Biochemist: The target is coenzyme PQQ synthesis protein D from Terrisporobacter: MKIKKEFCMRNICGENTLVPIGETASSFKGIIKVNHIGSFIWNSLESAKNEDEIVSMVMDKYSLDLREARSDVDGFIKYLKNVNII

The starting binder is a nanobody: QVQLQESGGGLVQAGGSLRLSCAASGFTSDTPSEGWYRQAPGKEREFVAWILREILTAYADSVKGRFTISRDNAKNTVYLQMNSLKPEDTAVYYCARQVLEGGGIPMYWGQGTQVTVSS

In silico complex, binder last:
Amino acid sequence: MKIKKEFCMRNICGENTLVPIGETASSFKGIIKVNHIGSFIWNSLESAKNEDEIVSMVMDKYSLDLREARSDVDGFIKYLKNVNII
Amino acid sequence: QVQLQESGGGLVQAGGSLRLSCAASGFTSDTPSEGWYRQAPGKEREFVAWILREILTAYADSVKGRFTISRDNAKNTVYLQMNSLKPEDTAVYYCARQVLEGGGIPMYWGQGTQVTVSS
């Protein structure tokens, strides 16, 4: 998947925050905070072949079952699509 | 049958606080993500806040620092704590939930609760 808007990840007060940069800073009107699993999903978006691969990687890395990992990944991706980040 | 029930709306003076609740029932699995949207008169429904389990929280810029989304898993309830309310926050607030069903992620909506902030 291709990320359409530029962000950088910053640790702010112990939480990872997706901070809009460049053109995104003027067009994106919100703030997104992620934990370590959310950070991993974010960092996997452009390198993974598809959503199924991200689900498999999350299951392996965090010992989540298929239902939990699918829900987390698909929910994350759906949110990003809803706000036009991907 | 699946149901989302909002509560906690009302009339409040500017600078005040309200806490909205959204109780979910009839869902067969844990909710992967849920949140709040609002619709002011004459405007389109707009995003307010979202929570995806413990992995993501998000807020619109207009409410950042004033609103806090949280979840009580034991009660299957999501909350929106709204502080420092402004007349511009006046709207019908809808809770929403996404769950994995088959190959899709359908969105379910509550009926809405009115929040009115007077100056």

Structural biologist: Every structure and effect here comes from a computed prediction, not a measurement.

Biochemist: The first trial, numbering each chain sequentially, is L52->K + L100->R. Binder L52 rests against target G75 and F76, while L100 grazes target R70, S71 and D74. True or false: this costs some binding.

Structural biologist: True, the predicted loss is large. No reliable pose emerges. Burying a charge at 52 could be responsible, but the substitutions aren't separated.

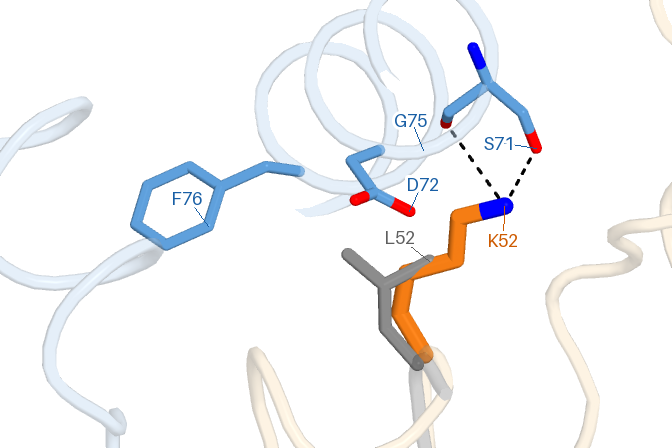
L52->K, with the old side chain gray, the new one orange, and target S71, D72, G75 and F76 blue. In every panel, a dashed line is a polar contact in that particular model; the text follows the consensus of the predictions, so the two can differ.

Biochemist: Binder R53 forms a salt bridge with target D72, and L56 nestles among target I32, V34, F76 and Y79. So if I introduce R53->Y + L56->N, does binding go down?

Structural biologist: Yes, predicted binding drops sharply, and the binder's placement becomes uncertain. Losing either the charge pair or the hydrophobic packing might explain it.

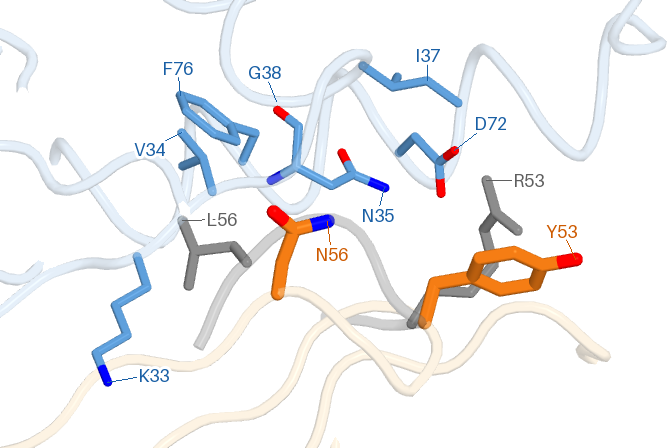
R53->Y + L56->N, overlaid on the earlier pose, near target V34, D72 and F76.

Biochemist: Binder I55 pairs backbones with target N35 and touches N35, I37 and D72. Would I55->H compromise the hold?

Structural biologist: Yes, the modelled hold weakens. Histidine keeps those contacts and adds hydrogen bonds to target N35 and D72. Elsewhere, contacts form with target S71 and G75, while binder F47 leaves target Y79. The contacts don't readily explain the decline; perhaps burying a polar ring costs more than its bonds repay.

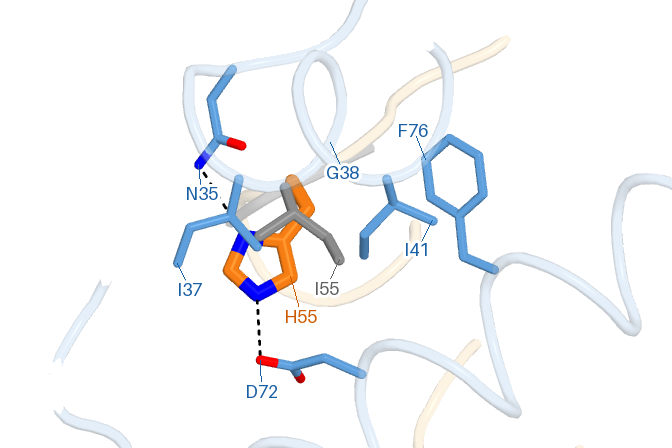
I55->H beside target N35, I37 and D72.

Biochemist: Binder A58 touches target I32 and Y79, as L56 does. Is L56->K + A58->G an improvement?

Structural biologist: No, a large predicted regression, without a dependable pose. Lysine would bring charge into a hydrophobic patch, and glycine would remove packing and loosen the backbone. Either could hurt.

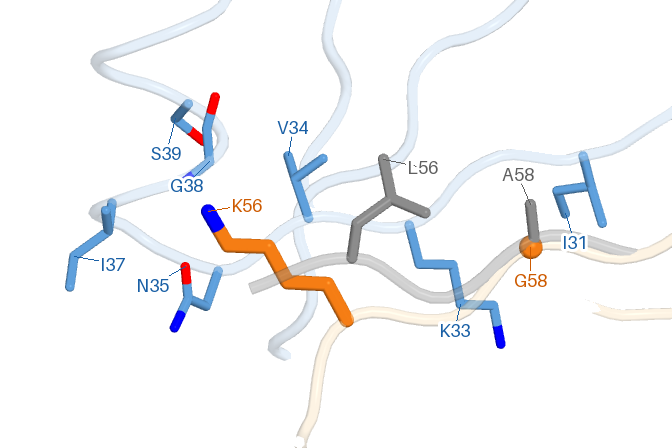
L56->K + A58->G, overlaid on the earlier pose, near target I31, K33 and V34.

Biochemist: Binder D30 brushes target R67, and Y59 lies against target I31, their backbones paired. How would binding shift with D30->G + Y59->W?

Structural biologist: It is predicted to stay about level. Glycine makes no lasting contact. Tryptophan keeps the pairing and packing and reaches target K33, while binder D61 loses target G30. Backbone pairing probably accommodates either aromatic residue.

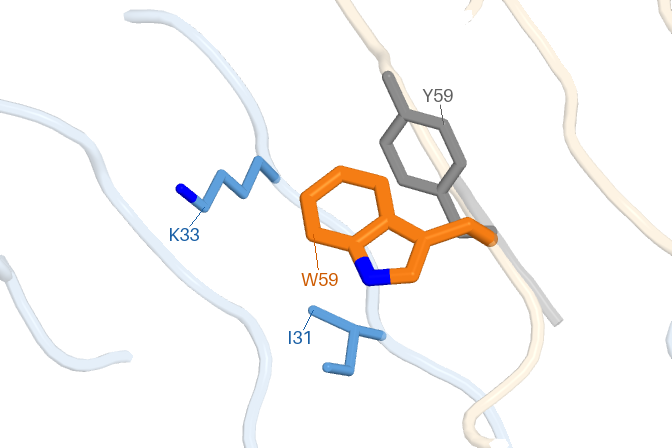
Y59->W beside target I31 and K33.

Biochemist: Binder L100 only skims target R70, S71 and D74. Is my colleague right that L100->Q binds more poorly than the running best?

Structural biologist: No, predicted binding is comparable. Glutamine grazes target D74, binder I105 meets target K78, and binder F47 leaves target Y79. This peripheral position seems to accept polarity.

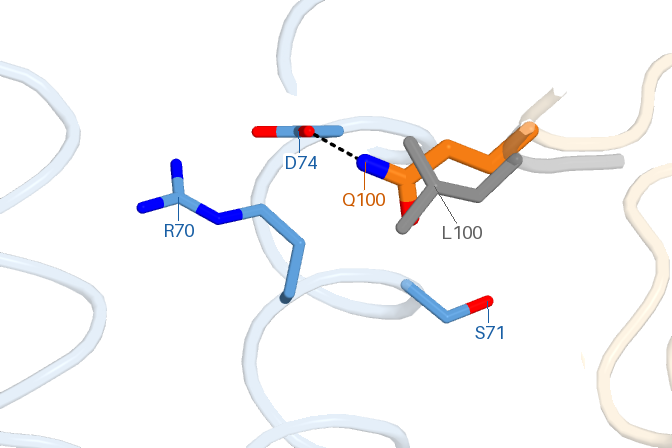
L100->Q near target R70, S71 and D74.

Biochemist: True or false: I55->Q, replacing the isoleucine against target N35, I37 and D72, costs binding.

Structural biologist: True, the computed loss is severe, and no pose is trustworthy. Together with histidine, this suggests that the site prefers a nonpolar side chain.

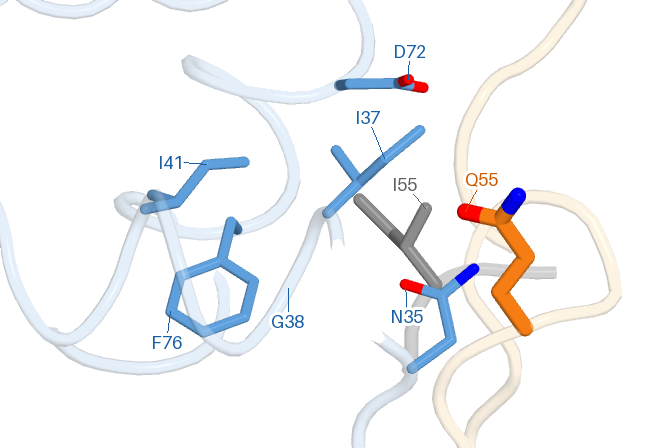
I55->Q, overlaid on the earlier pose, near target N35, I37 and D72.

Biochemist: Back to binder L52, against target G75 and F76. If I introduce L52->V, does binding go down?

Structural biologist: No, predicted binding goes up, and this replaces the start as the running best. Valine keeps both contacts, binder I55 reaches target F76, and binder D30 settles against target R67. The shorter side chain may let its neighbors sit closer to the target helix.

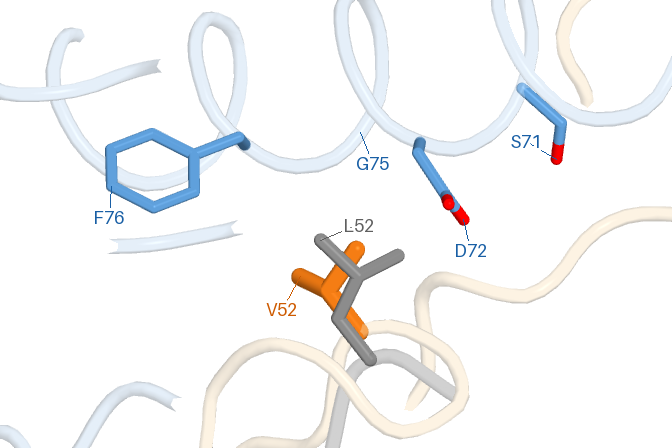
L52->V beside target G75 and F76.

Biochemist: With V52 carried forward, would L56->N alone compromise the hold, given leucine's contacts with target I32, V34, F76 and Y79?

Structural biologist: Yes, badly, according to the prediction, which finds no convincing pose. Asparagine is not much smaller than leucine, so its polarity is the likelier problem.

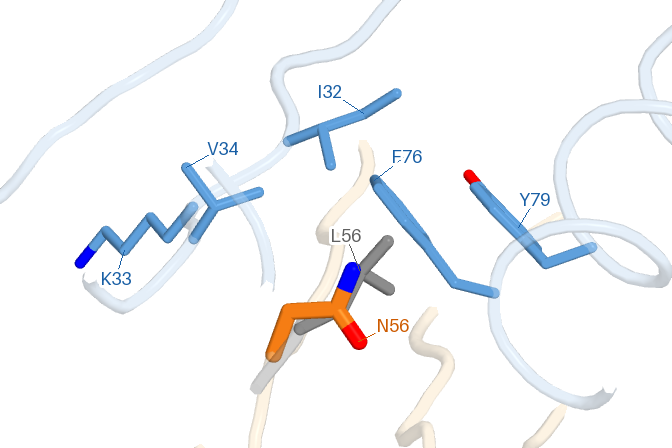
L56->N among target I32, V34, F76 and Y79.

Biochemist: Binder E54 hydrogen-bonds through its backbone to target N35. Is E54->D an improvement?

Structural biologist: No, predicted binding is neither better nor worse. Aspartate keeps that bond, which presumably depends little on side-chain length.

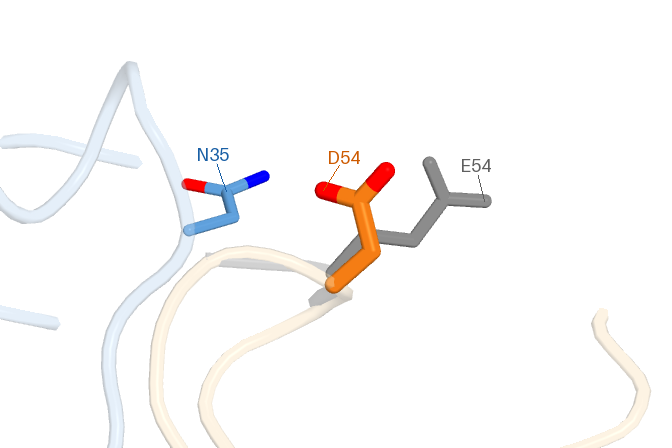
E54->D beside target N35.

Biochemist: Binder I105 has no consistent contact with the target. How would binding shift with I105->Q?

Structural biologist: It is predicted to strengthen, so Q105 joins V52 in the running best. Glutamine just brushes target K78, while binder L100 gains target K78 and binder I55 gains target G38. A polar group may suit the lysine's surroundings, though so faint a contact explains little.

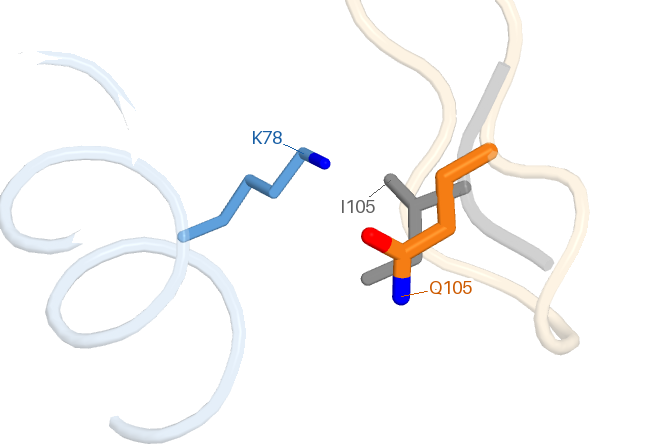
I105->Q near target K78.

Biochemist: Binder L100 now lies against target D74, G75 and K78. My colleague expects L100->H to bind more poorly. Do you agree?

Structural biologist: No, computed binding is comparable. Histidine touches the same residues, so this partly charged surface apparently doesn't require leucine.

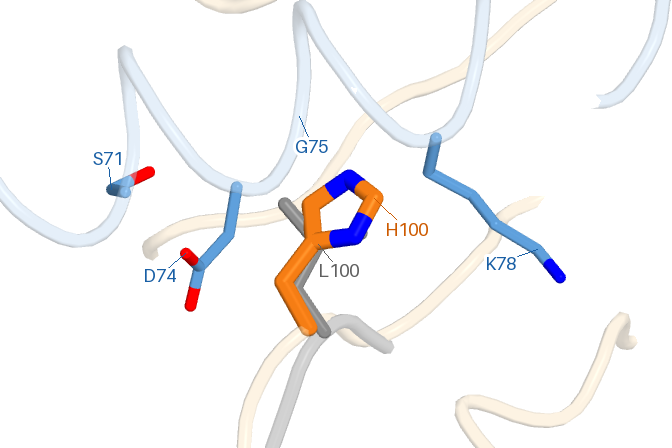
L100->H beside target D74, G75 and K78.

Biochemist: True or false: L100->T, replacing that same leucine, costs binding.

Structural biologist: False, predicted binding is retained. Threonine keeps only target D74, suggesting that the other contacts are dispensable here. The running best keeps leucine.

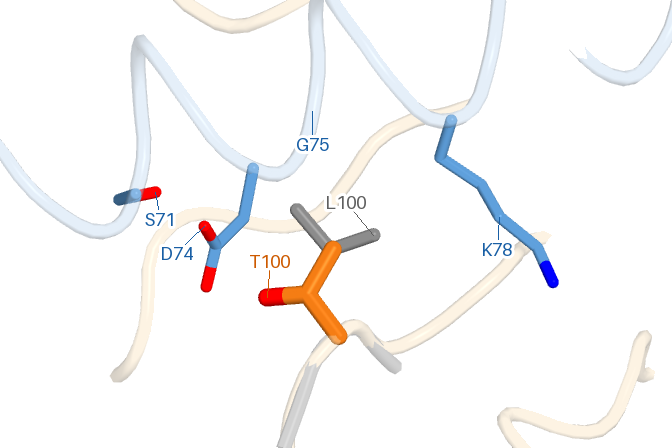
L100->T near target D74, G75 and K78.

Biochemist: Binder A58 sits against target I32 and Y79. If I introduce A58->Y, does binding go down?

Structural biologist: Yes, predicted binding falls steeply. Tyrosine spreads across target F28 through I32 and hydrogen-bonds to the K29 backbone, but leaves target Y79. Binder D61 also loses its packing against target K29, and I55 against target G38. The ring probably disturbs a fit suited to something small, despite its added contacts.

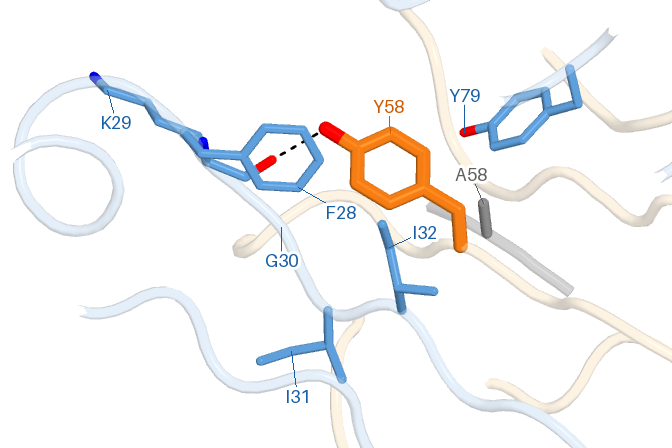
A58->Y near target F28, K29, I32 and Y79.

Biochemist: Binder Q98 touches target K78 and hydrogen-bonds to target N82; L100 touches target D74, G75 and K78. Would Q98->L + L100->T compromise the hold?

Structural biologist: Yes, the expected hold is far weaker. L98 keeps target K78 but loses the N82 bond, and T100 keeps only target D74. Since threonine alone is tolerated, I suspect Q98->L in this setting, or the combination.

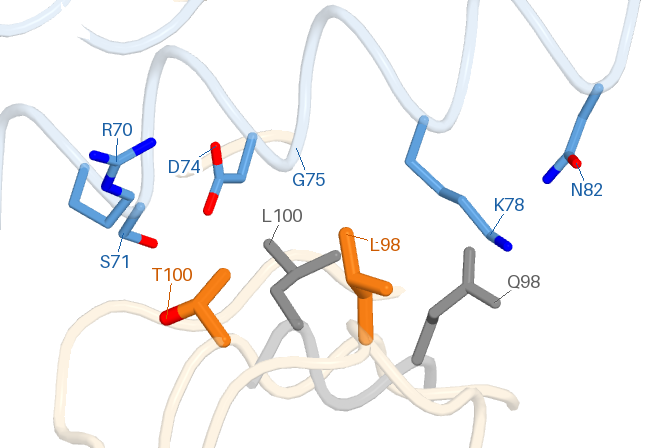
Q98->L + L100->T near target D74, K78 and N82.

Biochemist: Binder I55 now contacts target N35, I37, G38, D72 and F76, while L56 contacts target I32, V34, F76 and Y79. Is I55->W + L56->F an improvement?

Structural biologist: No, a major predicted regression, with no credible placement. Both remain hydrophobic, so excess bulk is a plausible cause.

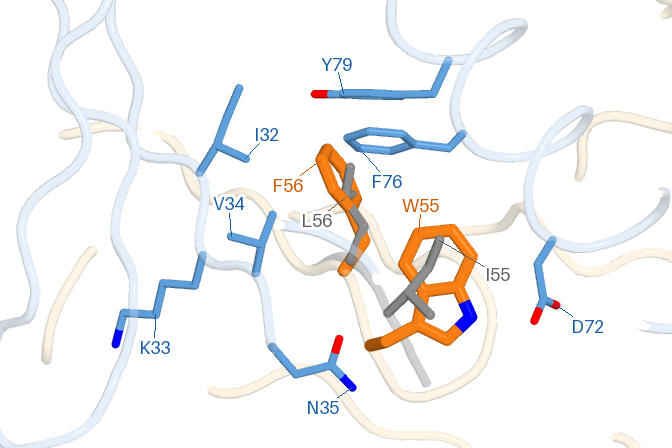
I55->W + L56->F among target V34, N35, F76 and Y79.

Biochemist: Binder T31 touches and hydrogen-bonds to target S71, and L56 occupies its hydrophobic patch. How would binding shift with T31->S + L56->F?

Structural biologist: It is predicted to weaken greatly. Serine has no stable contact, and phenylalanine keeps target I32, F76 and Y79 but loses V34. Either loss could matter.

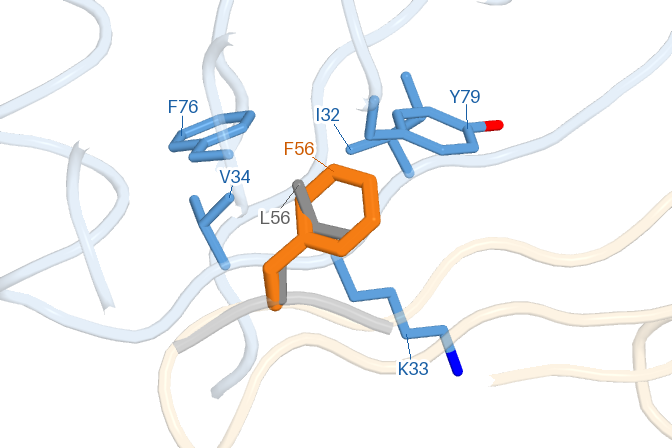
L56->F among target I32, V34, F76 and Y79.

Biochemist: My colleague thinks L56->Y, in that same patch, binds more poorly than the running best. What is your opinion?

Structural biologist: The prediction agrees, by a wide margin, and leaves the pose unresolved. The patch seems to need leucine's shape as well as its hydrophobicity.

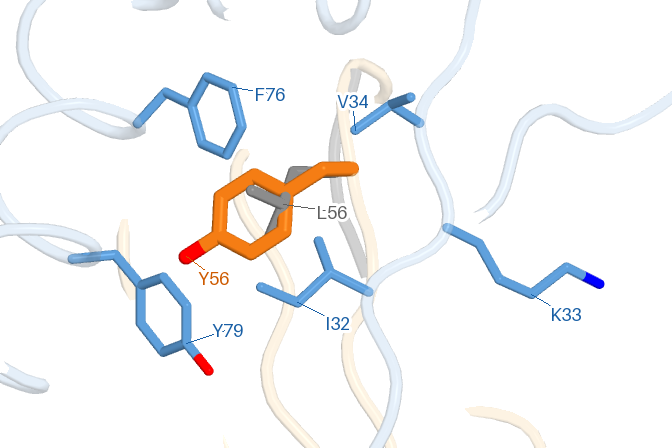
L56->Y among target I32, V34, F76 and Y79.

Biochemist: Binder S29 has no persistent target contact, while Q98 meets target K78 and N82. True or false: S29->D + Q98->L costs binding.

Structural biologist: False, predicted binding improves, making this the running best. D29 forms a salt bridge with target K78. L98 lies against target K78 and N82, its backbone hydrogen-bonding to K78. Binder D30 also bonds to target S71, and T31 gains target R70 and D74. The charge pair may anchor that loop to the helix, but neither substitution is tested alone. Evidently L98 can be accommodated in this setting.

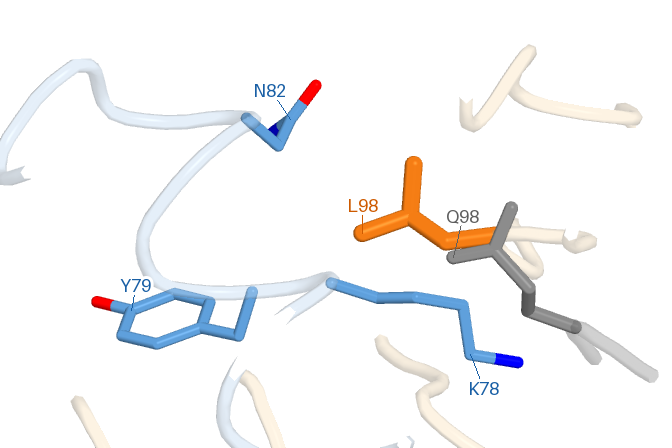
Q98->L near target K78, Y79 and N82.

Biochemist: Which design is best overall?

Structural biologist: The one carrying S29->D + L52->V + Q98->L + I105->Q. Its interface is confidently modelled, and its predicted binding is far better than the start's: QVQLQESGGGLVQAGGSLRLSCAASGFTDDTPSEGWYRQAPGKEREFVAWIVREILTAYADSVKGRFTISRDNAKNTVYLQMNSLKPEDTAVYYCARLVLEGGGQPMYWGQGTQVTVSS

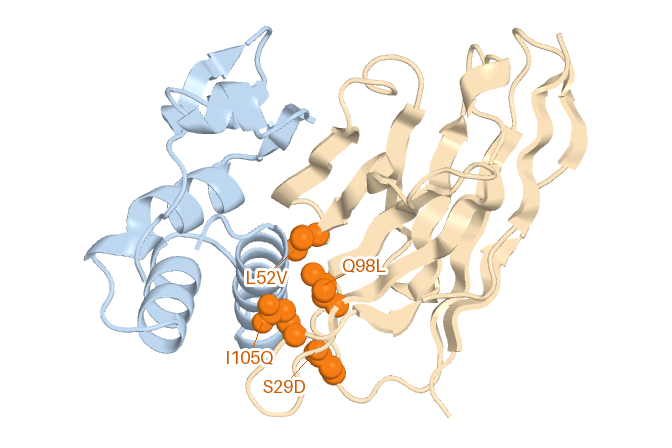
The final complex, with the target pale blue, the binder pale orange, and side chains differing from the start as orange spheres.

Biochemist: So what does this target want from a binder?

Structural biologist: The predictions favor an interface built on the binder's CDR2. The backbones of binder I55, T57 and Y59 pair with target N35, K33 and I31, and framework D61 extends the pairing to target K29. Close-fitting nonpolar side chains complete this core: valine at 52 against target G75 and F76, isoleucine at 55, leucine at 56 among target I32, V34, F76 and Y79, and a small alanine at 58.

Around it, they favor complementary charges along the target helix, with binder D29 facing target K78, D30 facing target R67, and R53 facing target D72, though no trial isolates those pairs. Glutamine is preferred to isoleucine at binder position 105, near target K78 and K81, while positions 54, 59 and 100 allow some variety.

They argue against polar replacements at 55 or 56, aromatic bulk at 56 or 58, combining L98 with T100, and possibly charge at 52. Extra contacts don't appear to make up for a poor fit in the core.